The target is the sigma-B activity negative regulator from an unclassified Synechococcus.

Target sequence: MIAMASASPSHRESFLVPSQLDGVGEVLARFERLRSAQINDTLWVEGQTALMEGFTNAVRHAHRDLSPPPPIAIELSRSSVELRIQIDDHGPGYDMEEAWRQLDREQASSDYDPLEREAHWGLVLLRQLQRQRGWQITYQRRREQGYRLSISHRIDPLPSQAPSGAGSGG

Starting nanobody, numbered sequentially along the chain: EVQLVESGGGLVQPGRSLTLSCAASGFSISIFATGWYRQAPGKQRELVAAIYATVTYYADSVKGRFTISRDNAKNSIYLQMNSLRPEDTALYYCAALDRVTREIYWGQGTQVTVSS

Predicted starting complex, target first:
């Protein structure tokens, strides 16, 4: 059910960041503004880490052959039912589904090392979040140019503070 | 001034348990990929377990016996080692990978010896 995608965000951060790795701090600082009691600590760390990996991938890989690299557009939002991350790059993109299939084959190897300096680790994280943690993740070509990484997860509504007892008495 | 300090190693009998700890300073482990490696005499260093956010990895030889965990408030990672075997004897290293810079930081190691 995707009806939640039409809900208005209760908080949104929309900004451009230079295509440089030292921008991670600002990106994560903007994400902190979305913190809410609706988001448990586990889900929060997952989102924070996915955002960091998505941003660094845009800088390091998507914009690798762009000189000068254009800024990266990021939209972060939280509605009453969804936490959403959107990262727009200007690169040529890649087939993320095929990359995940290839990663699955490599992980079957007994000599796989996730701390290896060459980066499958970002794809490992995103794949596991998508496969095992309920995150929805897509990487799709944009109409104008470049690609959009979309990362979202349902969040449970807070227990109602509806004025059942207090409102009727009050 | 990044530092990783392991502790908790020692001599234990087969079948017993140990908990290794790694305290990090100079950085926050919450956004690092962290893990444990081990190296037995005459062998290559091998990955034992890793954790990044909620994603964990275990070498086949330790699955079901070892559990990696992380405490971001204490800036520490742990390795719970149960049902220890003589082949687990090794120098155990804590490692942290900065996902932004791709630098790997290593601790000095803590010895685990499993023998009768």
């Amino acid at each position: 059910m995707i009806a939640m995608a039409s809900a208005s965000p209760s908080h949104r951060e929309s900004f451009l960041v230079p295509s440089q790795l030292d921008g991670v701090g600002e990106v994560l600082a903007r994400f902190e503004r979305l913190r809410s009691a609706q988001i448990n600590d586990t889900l929060w760390v997952e989102g924070q880490t996915a955002l960091m990996e998505g941003f660094t991938n845009a800088v390091r890989h998507a914009h690798r052959d762009l000189s000068p690299p254009p800024p990266i557009a990021i939209e972060l939002s939280r509605s009453s039912v969804e936490l959403r991350i959107q990262i727009d790059d200007h690169g040529p993109g890649y087939d993320m589904e095929e990359a995940w299939r290839q990663l699955d084959r490599e992980q079957a190897s007994s000599d796989y090392d996730p701390l290896e300096r060459e980066a499958h680790w970002g794809l490992v994280l995103l794949r596991q979040l998508q496969r095992q943690r309920g995150w929805q993740i897509t990487y799709q070509r944009r109409r104008e140019q470049g690609y959009r990484l979309s990362i979202s997860h349902r969040i449970d509504p807070l227990p109602s503070q509806a004025p059942s007892g207090a409102g009727s008495g009050g | 001034e990044v530092q990783l300090v392991e502790s908790g190693g020692g001599l234990v009998q087969p079948g017993r348990s140990l908990t290794l700890s790694c305290a990090a300073s100079g950085f926050s482990i919450s956004i690092f990929a962290t893990g444990w490696y081990r190296q037995a005499p005459g062998k290559q260093r091998e990955l034992v377990a890793a954790i990044y956010a909620t994603v964990t990895y275990y070498a086949d030889s330790v699955k079901g016996r070892f559990t990696i965990s992380r405490d971001n408030a204490k800036n520490s990672i742990y390795l719970q080692m149960n049902s220890l075997r003589p082949e687990d004897t090794a120098l155990y290293y804590c490692a942290a990978l900065d996902r932004v810079t791709r630098e790997i930081y290593w601790g000095q190691g803590t010895q685990v010896t499993v023998s009768s």

All structures and binding effects described here are computed predictions, not experimental measurements.

Q: What happens to binding of the target when the binder carries A53→S?

A: Binding is predicted to improve. In CDR2, alanine rests against the target's helical residue T49. Serine keeps that contact and adds a hydrogen bond to T49, so the gain probably comes from supplying a polar partner with little extra bulk. This mutant becomes the current lead.

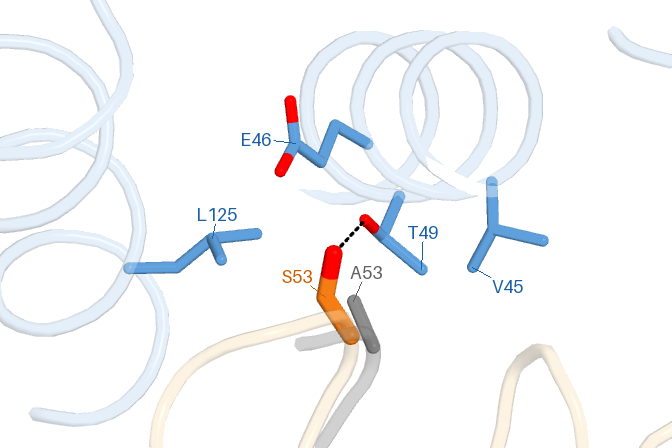
A53→S is shown with the old side chain in gray, the new one in orange and target residues V45, E46, T49 and L125 in blue. Only one of the repeated predictions is pictured each time, with dashes for its possible hydrogen bonds; the text follows the consensus of the predictions, so the two can differ.

Q: What does Y52→V do to binding?

A: It weakens predicted binding, and the current lead keeps Y52. This CDR2 tyrosine lies against the target's T49, M52, E53, W121 and L125 and hydrogen-bonds to E53. Valine touches only target P114, and the binder's V55 loses target L125. A short, branched side chain apparently cannot span the surface that the ring covers.

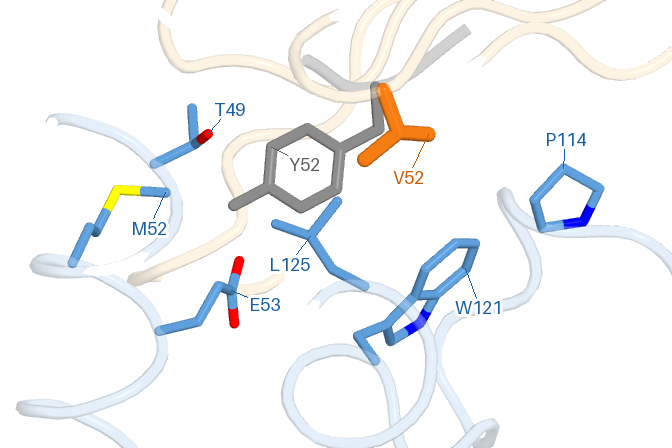
Y52→V is shown with target T49, M52, E53, P114, W121 and L125.

Q: Would T54→R strengthen how the binder grips the target?

A: No, the modelled grip is much weaker, so T54 stays. In CDR2, threonine touches and hydrogen-bonds to target E46. Arginine forms a salt bridge with E46 and reaches target T42, but also presses against target R133. Repulsion between the positive charges may outweigh the salt bridge.

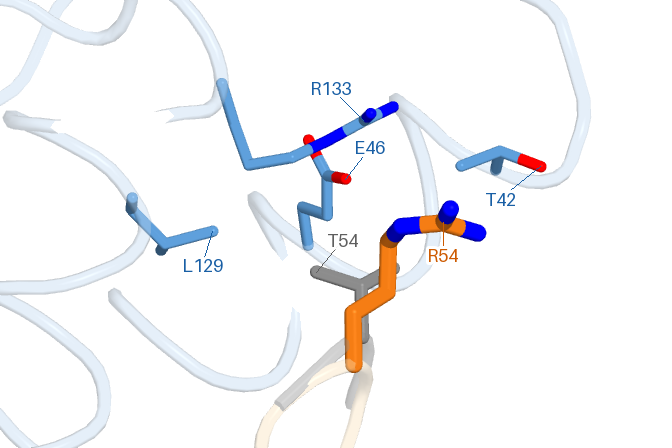
T54→R appears beside target T42, E46, L129 and R133.

Q: The claim is that the V100→E mutant binds better than the current lead. Agree or disagree?

A: Disagree; it is predicted to bind far worse and is dropped. The CDR3 valine sits against the target's hydrophobic V24 and M52, while its backbone hydrogen-bonds to target R60. The mutant cannot be placed reliably on the target, so its contacts are unknown. The cost of burying a charge on a nonpolar patch is a plausible cause.

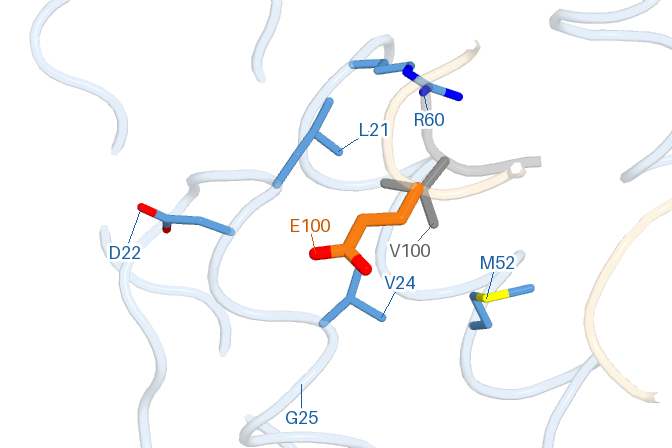
V100→E is drawn with target residues including L21, V24, M52 and R60.

Q: Is Y52→P a gain-of-affinity mutation?

A: No, computed affinity falls sharply, and the current lead stands. No dependable bound arrangement emerges. Proline has neither the aromatic ring that meets the target's helices nor the hydroxyl that bonds to target E53, and it may also distort the CDR2 backbone.

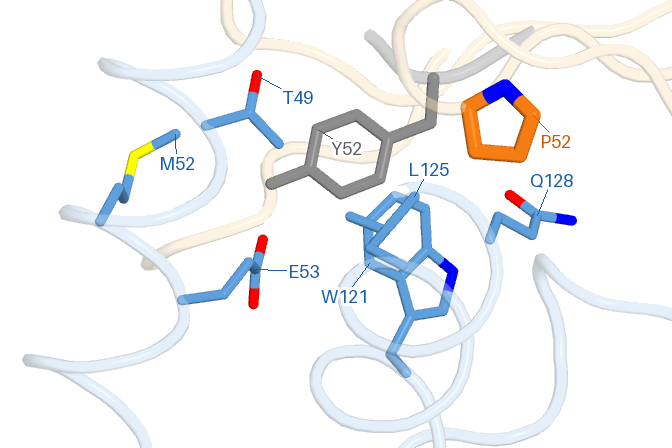
Y52→P is shown among target T49, M52, E53, W121, L125 and Q128.

Q: What happens to binding when the binder carries Y52→A?

A: Binding is expected to deteriorate greatly, so tyrosine is retained. How this mutant would sit on the target is also uncertain. Alanine removes the ring without proline's backbone constraints, which suggests that losing the tyrosine side chain is damaging in itself.

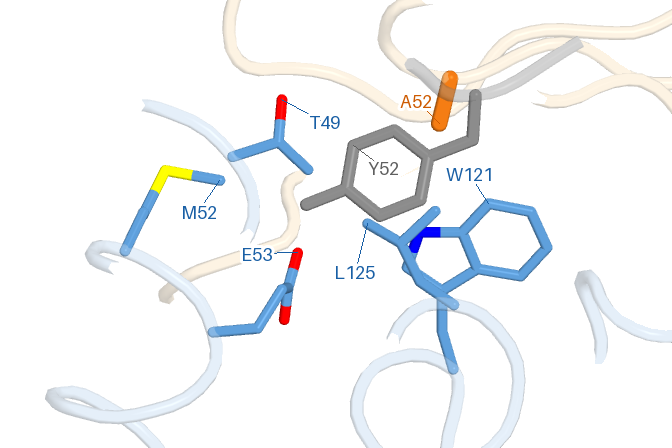
Y52→A is shown with target T49, M52, E53, W121 and L125.

Q: What does Y57→N do to binding?

A: It greatly strengthens predicted binding. Both residues at this CDR2 position hydrogen-bond to the backbone of Y112 in a target loop. Tyrosine leans on target P114, whereas asparagine settles against Y112, and the binder's A50 shifts from target L115 to P114. The loop may fit more comfortably, though these modest changes do not fully explain so large a gain. The current lead now carries A53→S + Y57→N.

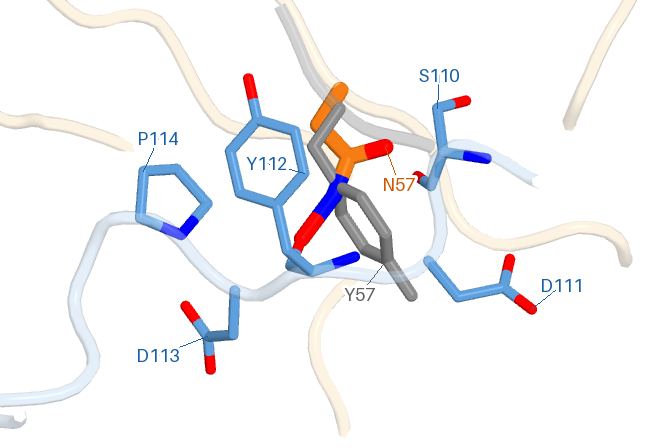
Y57→N appears alongside target S110, D111, Y112, D113 and P114.

Q: Would N57→R strengthen the binder's grip?

A: No, modelled binding stays roughly where it was, and N57 remains. Arginine preserves the bond to the target's Y112 backbone, adds one to the S110 backbone and lies along target S110, Y112 and P114. The added contacts may be offset by the cost of ordering a flexible side chain. Since arginine is tolerated, small size alone is unlikely to explain asparagine's advantage over tyrosine.

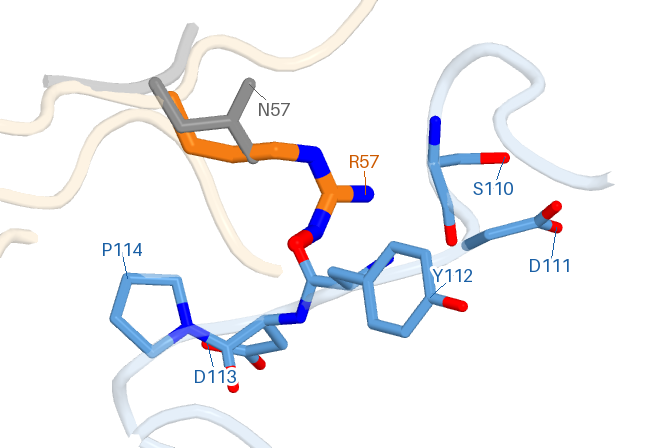
N57→R is drawn beside target residues S110 through P114.

Q: The claim is that A95→Y makes a better binder than the current lead. Agree or disagree?

A: Disagree; the two are predicted to be about equal, so A95 stays. At the start of CDR3, alanine only grazes target L115. Tyrosine makes fuller contact with it, and the binder's R99 gains a salt bridge to target E118. There seems to be room for a ring here, but little reward for adding one.

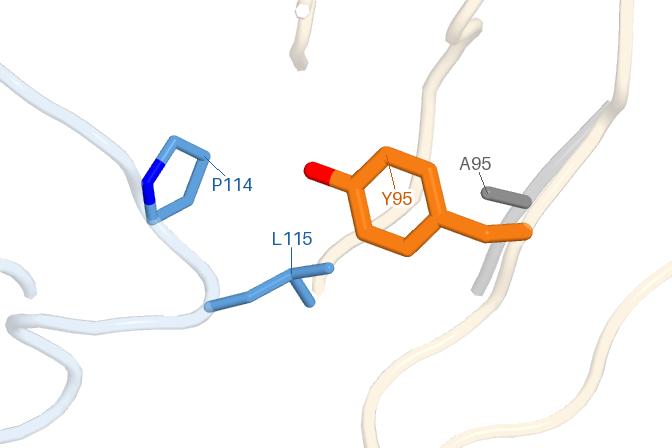
A95→Y is shown with target P114 and L115.

Q: Is R99→Y a gain-of-affinity mutation?

A: No, it greatly reduces predicted affinity and is not kept. The CDR3 arginine lies against target M52 and W121 and forms a salt bridge with target E53. Tyrosine still meets W121, and its backbone hydrogen-bonds to target R60, but the salt bridge and M52 contact disappear. An aromatic ring seems a poor substitute for a long, positively charged side chain.

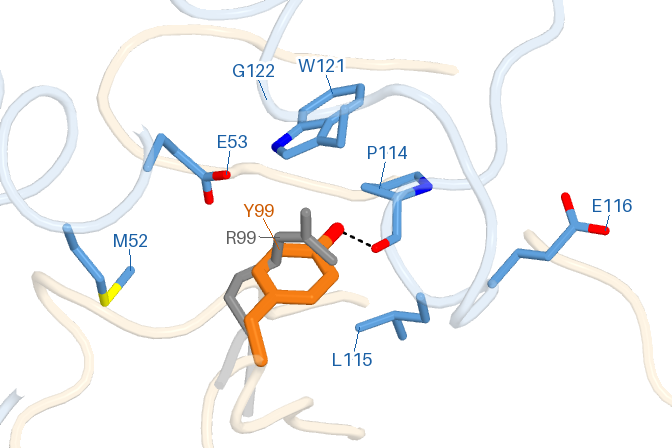
R99→Y appears with target residues including M52, E53, L115 and W121.

Q: What happens to binding when the binder carries R99→S?

A: Computed binding deteriorates severely, and R99 stays. Serine hydrogen-bonds to target E53 and, through its backbone, to target R60, but gives up the contacts with M52 and W121. The binder's N57 also loses its bond to target Y112. Together with the tyrosine mutant, this suggests that position 99 benefits from both charge and reach.

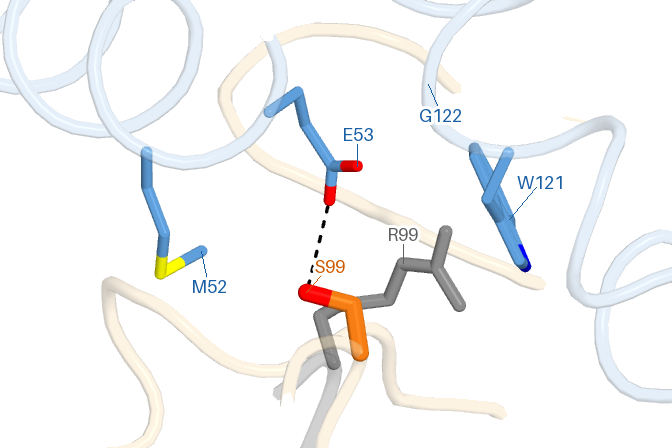
R99→S is shown with target M52, E53, W121 and G122.

Q: What does S30→T do to binding?

A: Nothing notable; predicted binding holds steady, and the current lead is unchanged. Either CDR1 residue touches target V45, so the added methyl group finds no new partner. The binder's neighboring I31 loses contact with target T49 at no evident cost.

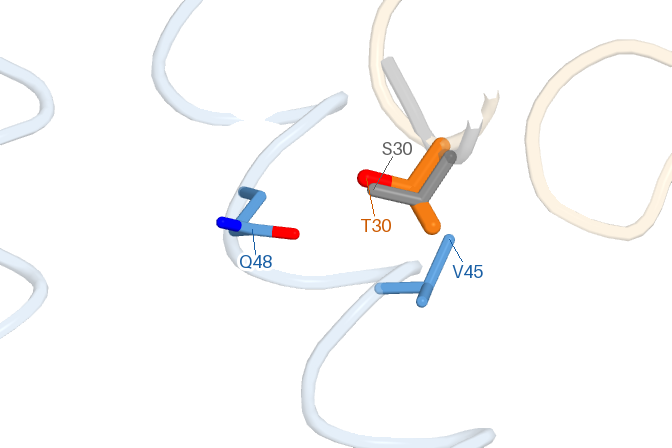
S30→T is drawn next to target V45 and Q48.

Q: Would S53→Q tighten the binder's hold on the target?

A: No, the hold is predicted to be far weaker, so S53 is retained. Glutamine keeps serine's hydrogen bond to target T49 and contact with L125, and adds a bond to the target's V45 backbone. However, the binder's Y52 loses target M52, its I31 loses T49, and its T54 no longer bonds to E46. Despite some new contacts elsewhere, the longer side chain probably unsettles its neighbors.

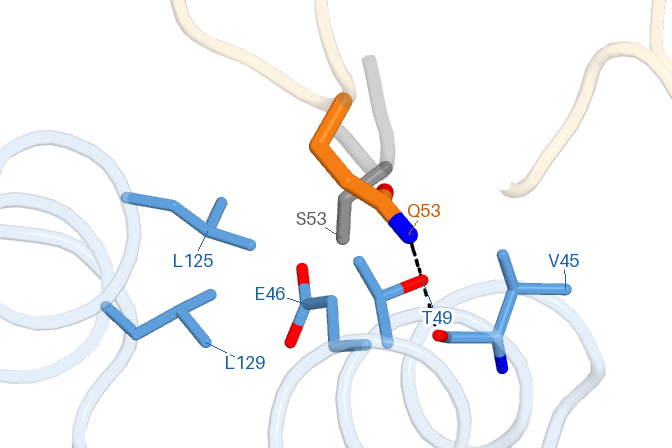
S53→Q appears among target V45, E46, T49, L125 and L129.

Q: The claim is that the binder mutation T56→M improves on the current lead. Agree or disagree?

A: Disagree; computed binding is about equal, and the mutation is left out. Neither residue at this CDR2 position makes lasting contact with the target, which probably explains the tolerance. A new hydrogen bond from the binder's T54 backbone to target Q128 brings no clear benefit.

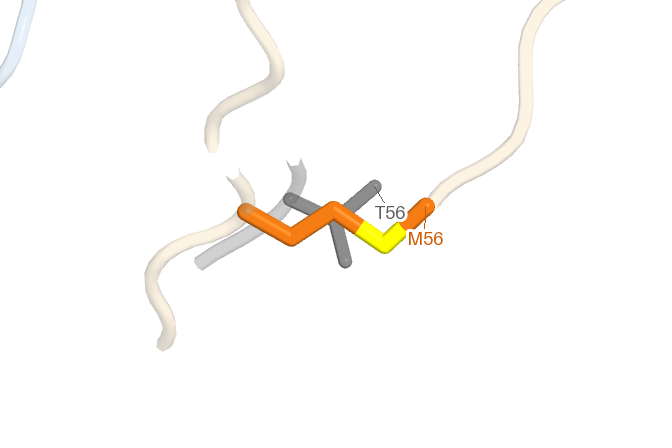
T56→M is shown with no target residue near enough to draw.

Q: Is Y52→H a gain-of-affinity mutation?

A: No, expected affinity drops steeply, and Y52 stays. Histidine preserves the hydrogen bond to target E53 and touches T49, W121 and L125, but lacks tyrosine's close packing against target M52 and E53. The binder's I31 also loses target T49. A ring and a hydrogen bond appear insufficient without tyrosine's shape, although the contacts do not explain why histidine fares worse than valine.

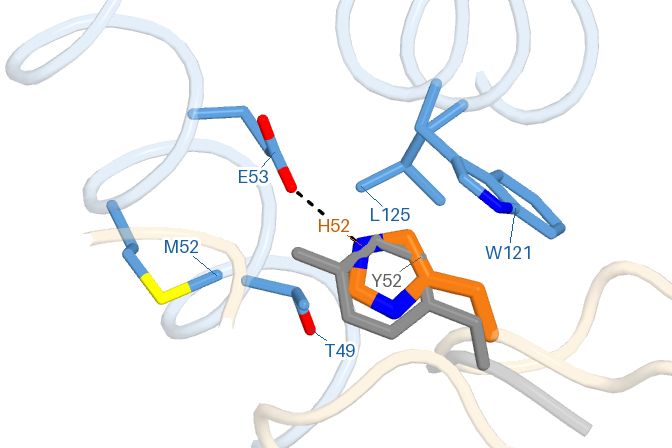
Y52→H is drawn with target T49, M52, E53, W121 and L125.

Q: What happens to binding when the binder carries I31→L?

A: Binding is predicted to stay level, so the current lead keeps I31. In CDR1, isoleucine touches target Q48, T49 and M52. Leucine retains only Q48, and the binder's R99 also loses target M52. The contacts do not reveal why these losses are tolerated.

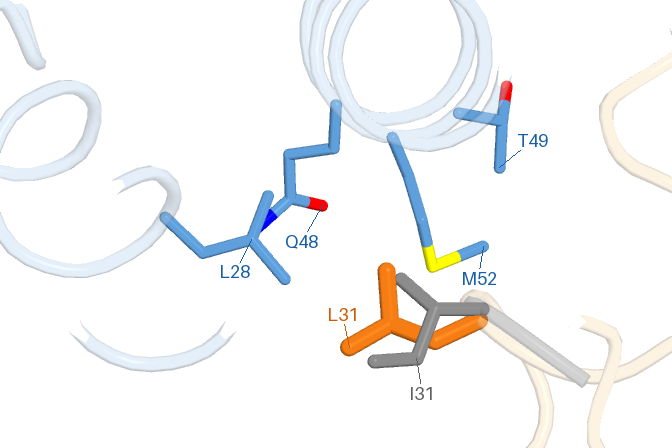
I31→L appears beside target L28, Q48, T49 and M52.

Q: What does I31→V do to binding?

A: It weakens modelled binding and is not adopted. Valine holds on to target M52 but no longer reaches Q48 or T49. Because leucine is tolerated and the smaller valine is not, hydrophobic bulk may matter more here than any particular contact.

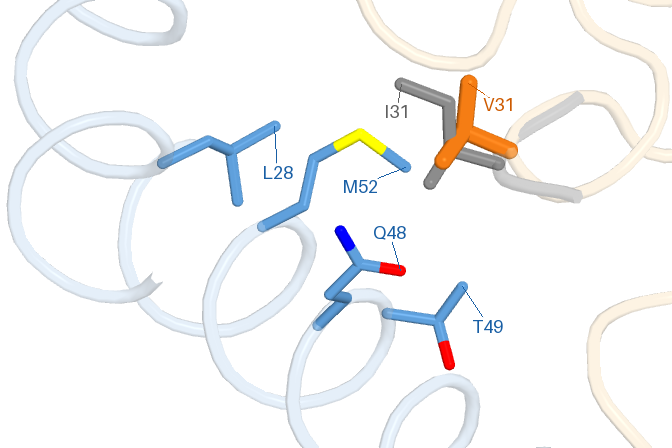
I31→V is shown with target L28, Q48, T49 and M52.

The best design overall carries A53→S + Y57→N and is predicted to bind far better than the starting nanobody, with a confidently modelled interface.

Final sequence: EVQLVESGGGLVQPGRSLTLSCAASGFSISIFATGWYRQAPGKQRELVAAIYSTVTNYADSVKGRFTISRDNAKNSIYLQMNSLRPEDTALYYCAALDRVTREIYWGQGTQVTVSS

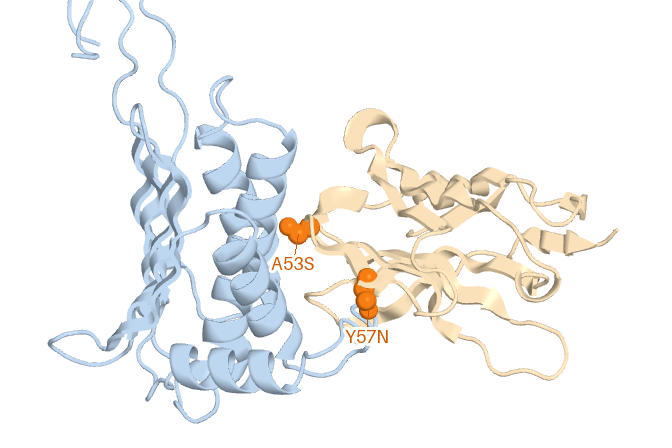
The final complex is shown with the target in pale blue, the binder in pale orange and the side chains from A53→S + Y57→N as orange spheres.

The predictions favor a binder that engages this target's helices mainly through CDR2 and CDR3. At the center are the binder's Y52 and R99, which pair with target E53 while covering nearby nonpolar surface, and every replacement tried for either lowers predicted binding. Around them, the preferred binder residues are a hydrophobic V100 against target V24 and M52, and the small hydroxyl-bearing S53 and T54, which hydrogen-bond to target T49 and E46 respectively. In CDR1, position 31 does best with a hydrophobic side chain the size of isoleucine or leucine.

Facing the target loop around Y112, the predictions favor asparagine over tyrosine at binder position 57, with arginine about as good as asparagine. The mutations tried at binder positions 30, 56 and 95 make little difference. The predictions argue against a negative charge at binder position 100, a positive charge at 54 beside target R133, a long side chain at 53 and a smaller one at 31.